# Antibody mutations at the interface with a DUF3263 domain-containing protein

The target was the DUF3263 domain-containing protein of Tessaracoccus sp. OH4464_COT-324.

Target sequence: MVGNGANDWGQLSAHDAAVLDFEDSWDRTSSPKDQAIMERFGCSSAAYYQRLNLLLDDPAALSYKPVLVKRLLRLRSQRQVARGSELLR

Starting Fv, with the heavy (HC) and light (LC) chains each numbered sequentially: VH: QVQLVQSGAEVKKPGASVKVSCKASGYDITDSSVHWVRQAPGQGLEWIGKIFPGNDETHFNQKFEDRATLTVDRSTSTVYMELSSLRSEDTAVYYCAKSLLPGFEYWGQGTTVTVSS VL: DIQMTQSPSSLSASVGDRVTITCRTSGNIYRHLAWYQQKPGKAPKLLIYNADDLKDAVPSRFSGSGSGTDYTLTISSLQPEDFATYYCQHVTRYSSTFGGGTKVEIK

Backbone model:
């Protein structure tokens, strides 16, 4: 059940904002990202990246984190998809 | 280069169903949503719905929710829109479109569906 | 559901004129708005996304502005190739709604 989904249409849910915050602040030198994703969100890396890909099509995400989202959109558009994690880095 | 190629024109009788295909190339179809939009002769654009092929998440314009079905065949990179219980008012050009930025940058060529008795 | 009211429904202008098309919404759409150009027999072409971001290769005479419930598309110096119908679009993750369109005719 989604408790506090999009507050007002066109705005990010708290969960989606947290996903973007996590992606924006992630430091590859700390710990395995898969582990951090499970600890923070309670989901597999595959589920996380599918959610992130969907979120990149949400204009609220672009408004919230324009530099991050533009970078991720560029990476997605420039590569063949074989591995979800590589697509979104 | 991203390309969306749709199936050919359809002529249907009222009460029938139509299934329009949209084959994507130049990107992994699971990377972004595919939207469906129609335009009746001389009329504006009307959004039907979307599917995210990565997880099959769908959303519909309430007007079409009872009659429209969106599906994906990932092995052929093809999205399908099926509209049932057709009426003459459903005569339109049907487009598929891919979001890239928060807009629809890539559009299929359109599929004319004619519903006549 | 957000309703989109686009005005005017049509207009005529001369080459070189400044043209302004408006899109008003029934509620705040947080600048999640796109503008399209459509020529007869063709699919729409994206001009502007997120209210004021110009799509690559779109001429700089096109610009977008606005916030909240009021948005505009401006063509600073109308050219003969700008004869077309223009649509605004509210876009979210969950839905999309198009305005009714504005037909721009060159005098």
């Amino acid at each position: 059940m989604v408790g506090n989904g999009a507050n007002d249409w066109g705005q990010l849910s708290a969960h989606d904002a947290a996903v973007l915050d996590f992606e924006d602040s992630w430091d590859r030198t700390s710990s395995p990202k898969d582990q951090a994703i499970m600890e923070r969100f309670g989901c597999s890396s595959a589920a996380y990246y599918q959610r992130l890909n969907l979120l990149l099509d949400d204009p609220a995400a672009l408004s919230y984190k324009p530099v991050l989202v533009k970078r991720l959109l560029r990476l997605r558009s420039q590569r063949q998809v074989a591995r979800g994690s590589e697509l979104l880095r | 280069q991203v390309q969306l190629v749709q199936s050919g024109a359809e002529v249907k009788k009222p009460g029938a169903s139509v299934k329009v295909s949209c084959k994507a190339s130049g990107y992994d179809i699971t990377d972004s949503s595919v939207h469906w939009v129609r335009q009746a002769p001389g009329q504006g654009l009307e959004w039907i719905g979307k599917i995210f092929p990565g997880n099959d998440e769908t959303h519909f314009n309430q007007k079409f929710e009872d009659r429209a079905t969106l599906t994906v065949d990932r092995s052929t990179s093809t999205v399908y829109m099926e509209l049932s219980s057709l009426r003459s008012e459903d005569t339109a050009v049907y487009y598929c479109a891919k979001s890239l930025l928060p807009g629809f940058e890539y559009w299929g060529q359109g599929t004319t569906v004619t519903v006549s008795s | 559901d957000i309703q989109m009211t686009q005005s005017p429904s049509s207009l005529s202008a001369s080459v070189g004129d400044r043209v302004t098309i408006t899109c008003r919404t029934s509620g705040n759409i947080y600048r999640h708005l796109a503008w399209y150009q459509q020529k007869p027999g063709k699919a729409p072409k994206l001009l502007i996304y997120n209210a004021d971001d110009l799509k690559d290769a779109v001429p700089s005479r096109f610009s977008g502005s606005g916030s909240g419930t009021d948005y505009t598309l401006t063509i600073s110096s109308l050219q003969p190739e700008d004869f077309a119908t223009y649509y605004c679009q509210h876009v979210t993750r969950y839905s999309s709604t198009f305005g009714g369109g504005t037909k721009v005719e060159i005098k």

All structures and binding effects described here, however plausible, were predicted and not measured.

## The first and second loops of each chain

The first design carried threonine in place of HC Ser32 and phenylalanine in place of HC Gly54. Neither original residue had assignable contacts, because the starting antibody could not be placed reliably on the target. The design scored below the start, which remained the parent sequence, the best so far and the base for further mutation. Its own placement was also uncertain, leaving the result unexplained.

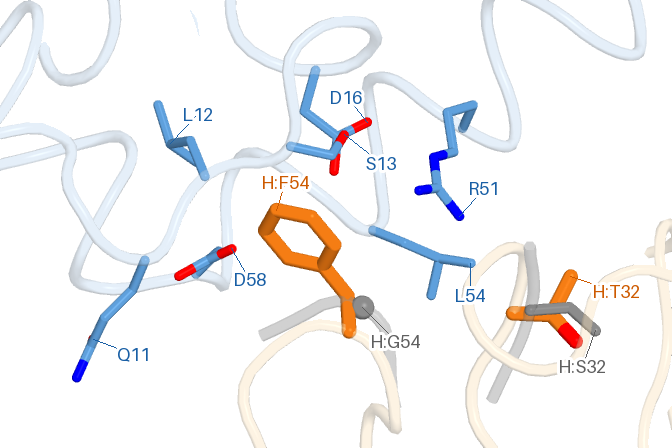
HC Ser32 to threonine and HC Gly54 to phenylalanine near target Asp16, Leu54 and Asp58, with old side chains gray, new ones orange and target residues blue. Only one of the repeated predictions is pictured each time, with dashes for its possible hydrogen bonds; a bond that most other predictions lack is treated as absent in the text.

The second design had lysine in place of LC Tyr30, a CDR-L1 residue likewise without defined contacts. Predicted affinity rose, and this became the parent sequence. The antibody now took up a credible position, in which the lysine only grazed target Ser63, too slight a contact to explain the gain.

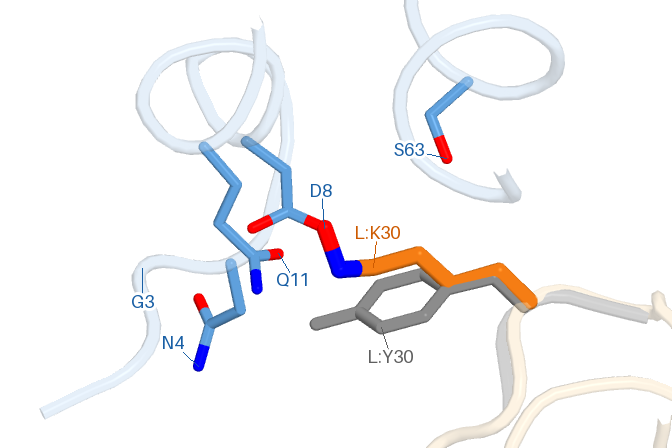
LC Tyr30 to lysine, near target Asp8, Gln11 and Ser63.

Isoleucine was then put in place of HC Glu57, which brushed target Leu54 from CDR-H2. The modelled interaction became much weaker, and the mutation was dropped. No dependable binding position remained. The glutamate's marginal contact did not account for this, although its charge may have mattered.

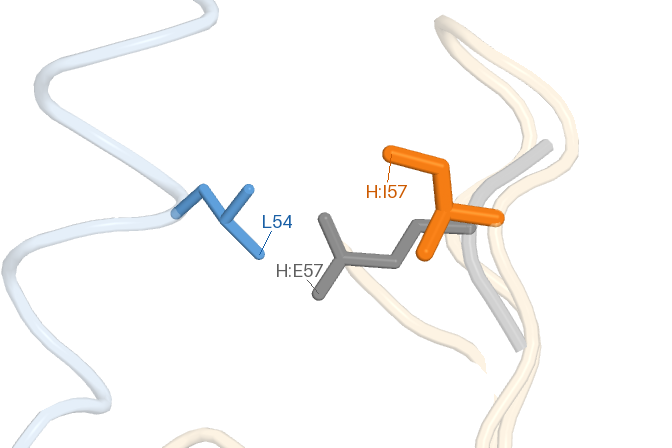
HC Glu57 to isoleucine, beside target Leu54.

In CDR-L2, lysine in place of LC Asn50 was combined with glutamate in place of LC Asp53. Both original residues lightly touched target Lys70, and the asparagine also just reached target Leu62 and Leu73. The predicted effect was strongly negative, and neither was kept. The complex lost its defined arrangement, perhaps because the new lysine repelled target Lys70, though the two mutations were not separated.

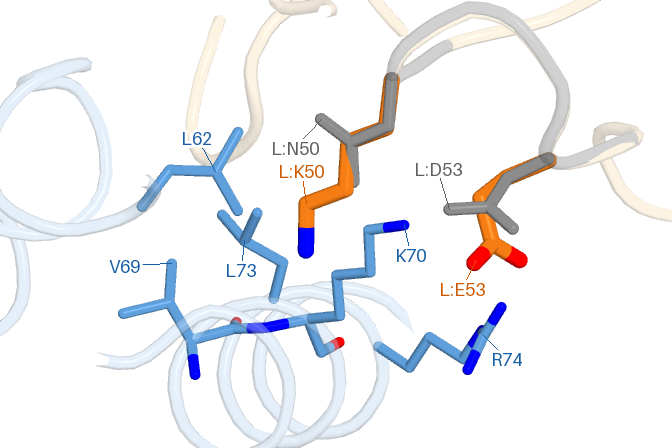
LC Asn50 to lysine and LC Asp53 to glutamate, near target Leu62, Lys70 and Leu73.

## CDR-L2 and the third loops

The next design had tyrosine in place of LC Asn50, with its glancing contacts, and leucine in place of LC Thr92, which rested against target Pro59. The pair was predicted to improve binding and was carried forward. In a shifted complex, the tyrosine lay against target Leu62 and Lys70, and the leucine against target Asp8. HC Ser33 gained a hydrogen bond to target Asp57, while LC Arg93 lost a salt bridge to target Asp16. An aromatic ring plausibly suited the leucine and the lysine's hydrocarbon stem on the target, but either mutation could have contributed.

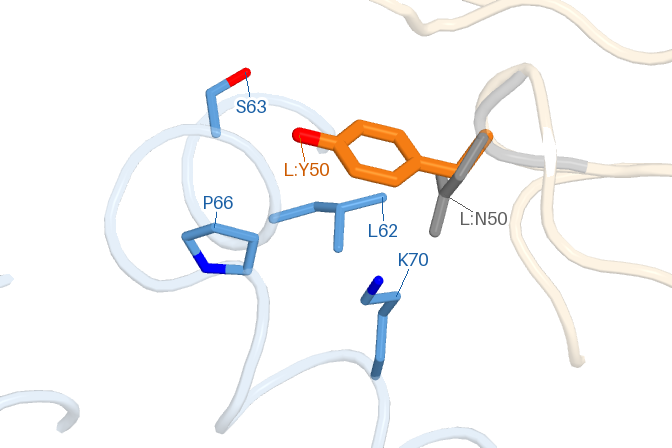
LC Asn50 to tyrosine, near target Leu62, Ser63 and Lys70.

Isoleucine in place of HC Glu57, now without a persistent contact, was paired with asparagine in place of LC Tyr50, which covered target Leu62 and Lys70. This design scored far below the parent sequence and was discarded. It could not be positioned with confidence. Losing the ring may have contributed, but the isoleucine had already been damaging alone.

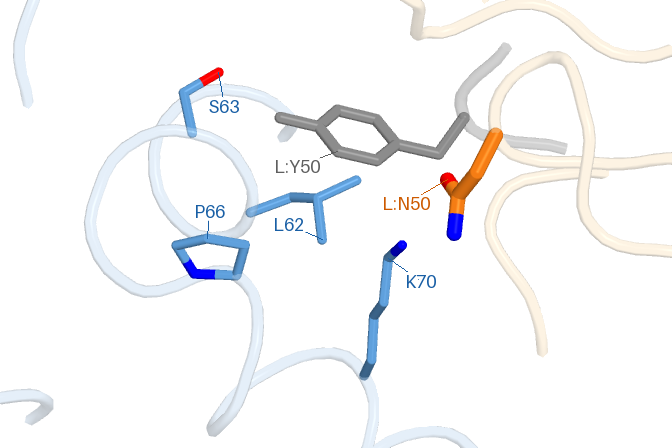
LC Tyr50 to asparagine, near target Leu62, Pro66 and Lys70.

Another design combined alanine in place of HC Pro102, which touched target Leu62 and Leu73, with threonine back in place of LC Leu92, which touched target Asp8. The modelled interaction grew stronger, and both entered the parent sequence. The antibody moved again, bringing the alanine onto target Pro59 and the threonine onto target Trp9. HC Ser99 gained a hydrogen bond to target Asp57, HC Asp31 a salt bridge to target Arg76, and HC Leu100 a contact with target Leu73. Removing the rigid proline may have let CDR-H3 settle differently, although its effect was not isolated.

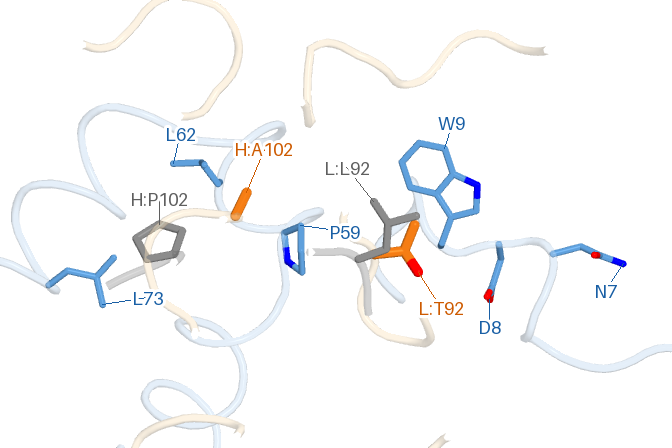
HC Pro102 to alanine and LC Leu92 to threonine, near target Asp8, Trp9, Pro59 and Leu62.

Glycine in place of HC Asp56, which had no stable target contact, was tested with asparagine in place of LC Tyr50, by then lying against target Leu62 and Ser63. Predicted affinity fell sharply, so the parent sequence stood. The asparagine still touched Leu62 and hydrogen-bonded to Ser63, but LC Lys30 and His32 lost their packing against target Trp9. The small amide was probably a poor substitute for the ring, though the glycine, also without steady contacts, could have loosened CDR-H2.

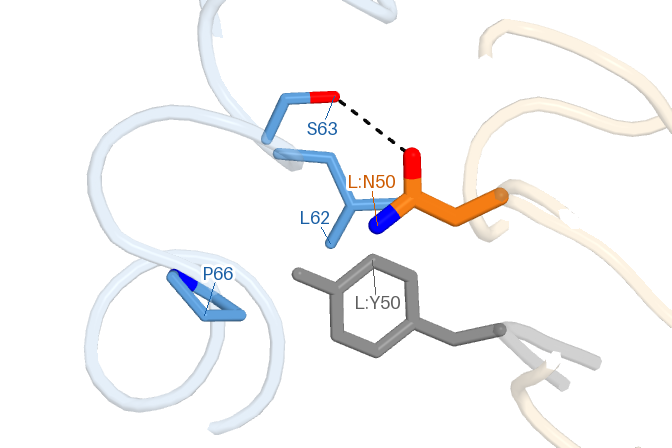
LC Tyr50 to asparagine, beside target Leu62, Ser63 and Pro66.

Leucine in place of HC Ala102 and methionine in place of LC Val91 enlarged two neighbours of target Pro59, which the alanine pressed against and the valine skimmed. Together they were predicted to impair binding severely and were not retained. No reliable complex emerged, suggesting too little room for the added bulk.

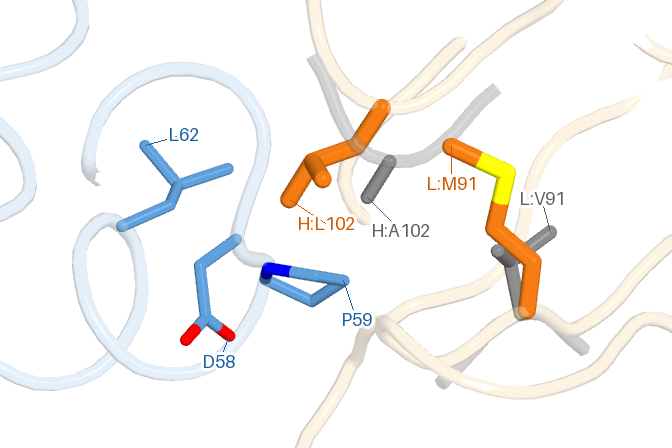
HC Ala102 to leucine and LC Val91 to methionine, near target Asp58, Pro59 and Leu62.

Leucine in place of HC Ala102, beside target Pro59, was also tried with serine in place of LC Arg93. The arginine formed salt bridges with target Asp8 and Asp58 and hydrogen bonds to the backbone of target Asp8, Trp9 and Gln11. The design scored well below the parent sequence and was set aside. Its binding position was unresolved. Serine could hardly have replaced that polar network, but the leucine may also have been responsible.

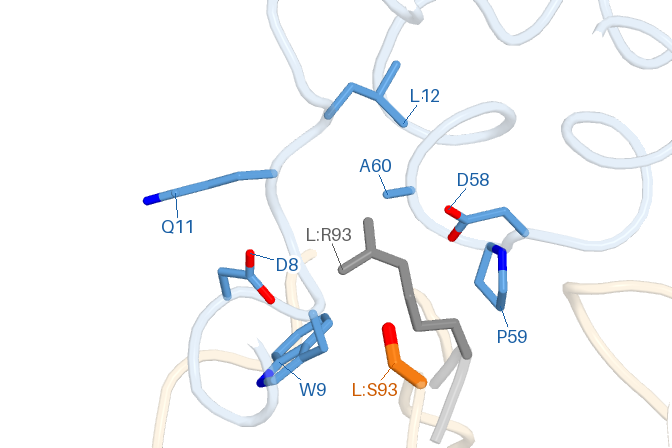
LC Arg93 to serine, near target Asp8, Trp9, Gln11 and Asp58.

## Around CDR-H1

Valine in place of HC Gly26, which just reached target Gln80, accompanied histidine in place of HC Asp31, which hydrogen-bonded to target Asn53 and Gln80 and paired with the charge of target Arg76. Predicted affinity was essentially unchanged, and the parent sequence was kept. After a shift, the valine met Gln80, while the histidine lay against Asn53, hydrogen-bonded to Gln80 and made a backbone hydrogen bond with Arg76. New contacts around Gln80 may have offset the loss of the salt bridge and of CDR-H3 packing on target Pro59 and Leu73.

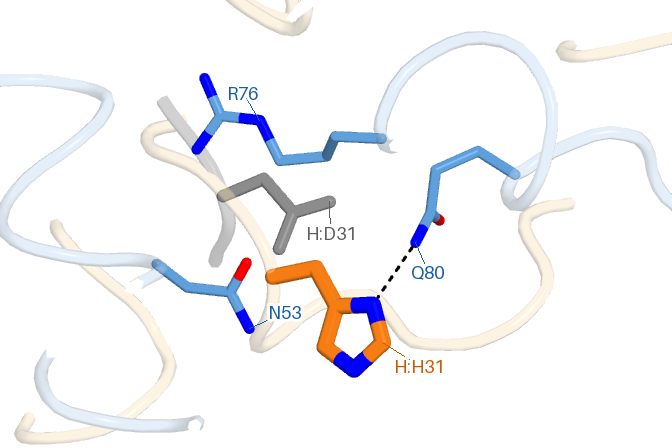
HC Asp31 to histidine, near target Asn53, Arg76 and Gln80.

Leucine in place of HC Asp31, the partner of those same three residues, was next combined with tyrosine in place of HC Phe52, which lay against target Leu54 and Asp57. The predicted effect was positive, and both were adopted. The leucine packed against target Asn53 and Arg76, and the tyrosine kept the phenylalanine's contacts. The salt bridge thus appeared dispensable. Nonpolar packing may have avoided the cost of stripping water from a charge, though the tyrosine could equally have supplied the gain.

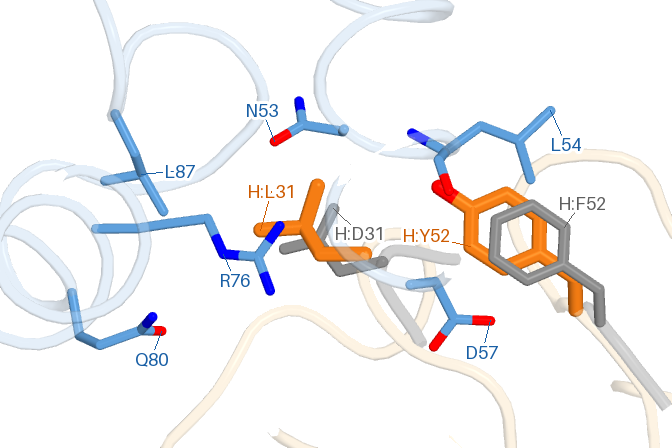
HC Asp31 to leucine and HC Phe52 to tyrosine, near target Asn53, Leu54, Asp57 and Arg76.

A further design had tyrosine in place of HC Ser33, which held target Asp57 through side-chain and backbone hydrogen bonds, and arginine in place of LC Tyr50, which touched target Ser63. The modelled interaction weakened greatly, and both were rejected. The antibody no longer had a clear placement. Crowding at Asp57 and positive charge near target Lys70 were both plausible causes.

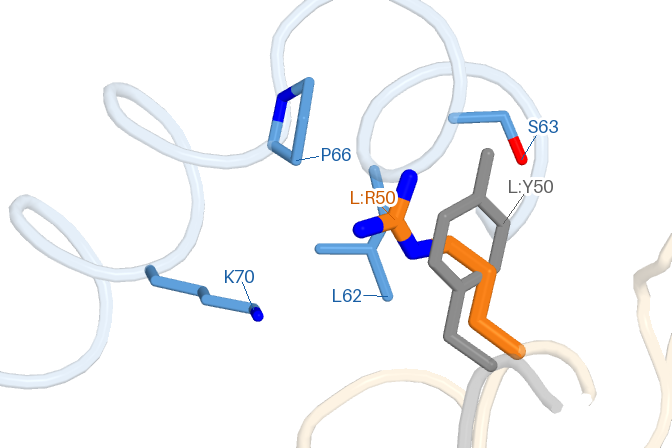
LC Tyr50 to arginine, near target Leu62, Ser63 and Lys70.

## CDR-H3 and its neighbours

Alanine in place of HC Ser33, the partner of target Asp57, was joined by methionine in place of HC Leu101, which contacted target Leu62 and Leu73. Predicted affinity fell steeply, leaving the parent sequence unchanged. The alanine kept only the backbone hydrogen bond, the methionine kept only Leu73, and LC Arg93 lost its salt bridge to target Asp8. Either the serine hydroxyl or the branched shape of leucine, or both, probably mattered.

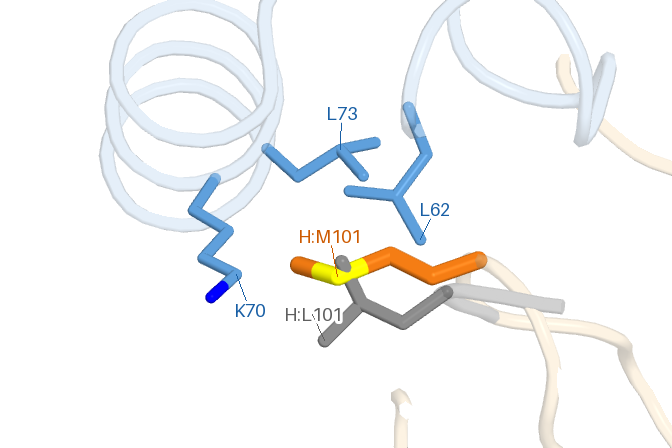
HC Leu101 to methionine, near target Leu62, Lys70 and Leu73.

Serine was put in place of HC Leu100, which rested on target Leu73, and tryptophan in place of the framework residue LC Tyr49, which rested on target Lys70. The pair was predicted to impair binding markedly and was not carried forward. The tryptophan spanned target Leu62, Lys70 and Leu73, but the serine only grazed target Asp57 and Arg76, and HC Leu31 lost its packing as the antibody shifted. The larger ring apparently failed to compensate for these losses, or helped cause them.

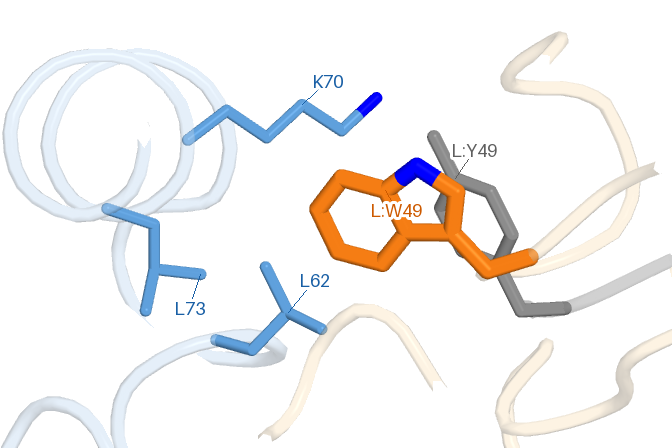
LC Tyr49 to tryptophan, beside target Leu62, Lys70 and Leu73.

Within CDR-H3, arginine went in place of HC Ser99, hydrogen-bonded to target Asp57, and threonine in place of HC Leu101, packed against target Leu62 and Leu73. The design scored far below the parent sequence and was abandoned. In the displaced complex, the arginine touched Asp57 and bonded to its backbone without forming a salt bridge, while the threonine scarcely reached target Leu73 and Ser77. The arginine may have been too long, and the threonine too short and polar.

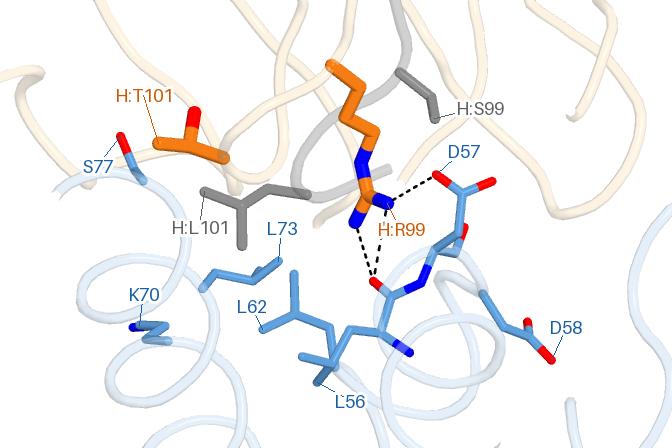
HC Ser99 to arginine and HC Leu101 to threonine, near target Asp57, Leu62, Leu73 and Ser77.

Lysine was tested alone in place of HC Leu31, which lay against target Asn53 and Arg76. The predicted effect was large and negative, so leucine stayed. No trustworthy binding position was found, possibly because Arg76 repelled the added positive charge. This reading fitted the tolerance of aspartate, leucine and largely neutral histidine here.

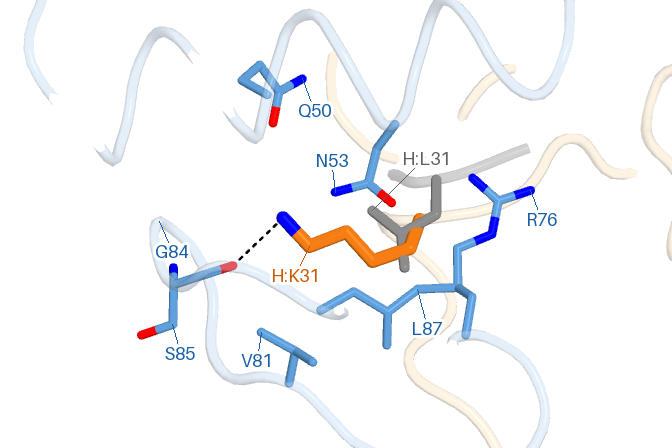
HC Leu31 to lysine, near target Gln50, Asn53 and Arg76.

## The interface as a whole

The best design scored far above the start and had a confidently modelled interface. Its retained mutations were HC Leu31, Tyr52 and Ala102, and LC Lys30 and Tyr50.

Final sequence: VH: QVQLVQSGAEVKKPGASVKVSCKASGYDITLSSVHWVRQAPGQGLEWIGKIYPGNDETHFNQKFEDRATLTVDRSTSTVYMELSSLRSEDTAVYYCAKSLLAGFEYWGQGTTVTVSS VL: DIQMTQSPSSLSASVGDRVTITCRTSGNIKRHLAWYQQKPGKAPKLLIYYADDLKDAVPSRFSGSGSGTDYTLTISSLQPEDFATYYCQHVTRYSSTFGGGTKVEIK

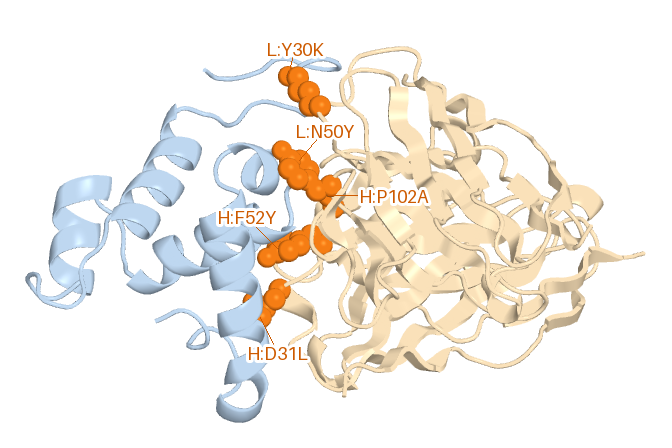
The final complex, with the target pale blue, the antibody pale orange and side chains that differ from the start as orange spheres.

The predictions favored small hydrogen-bonding serines at HC 33 and 99 for target Asp57, with an aromatic ring at HC 52 alongside. They favored leucines at HC 100 and 101 on the hydrophobic patch of target Leu62 and Leu73, a small alanine at HC 102 against target Pro59, and leucine at HC 31 against target Asn53 and Arg76. The preferred light chain had tyrosines at LC 49 and 50 by target Lys70 and Ser63, aspartate at LC 53 to pair with that lysine, and arginine at LC 93 to bridge target Asp8 and Asp58. LC Lys30, His32, His90, Thr92 and Tyr94 gathered around target Trp9.

The predictions argued most directly against lysine at HC 31 and isoleucine at HC 57. Less certainly, because the mutations came in pairs, they disfavored asparagine or a positive charge at LC 50, bulky residues at HC 33, 99 and 102, and loss of the HC Ser33 hydroxyl, the CDR-H3 leucines or LC Arg93.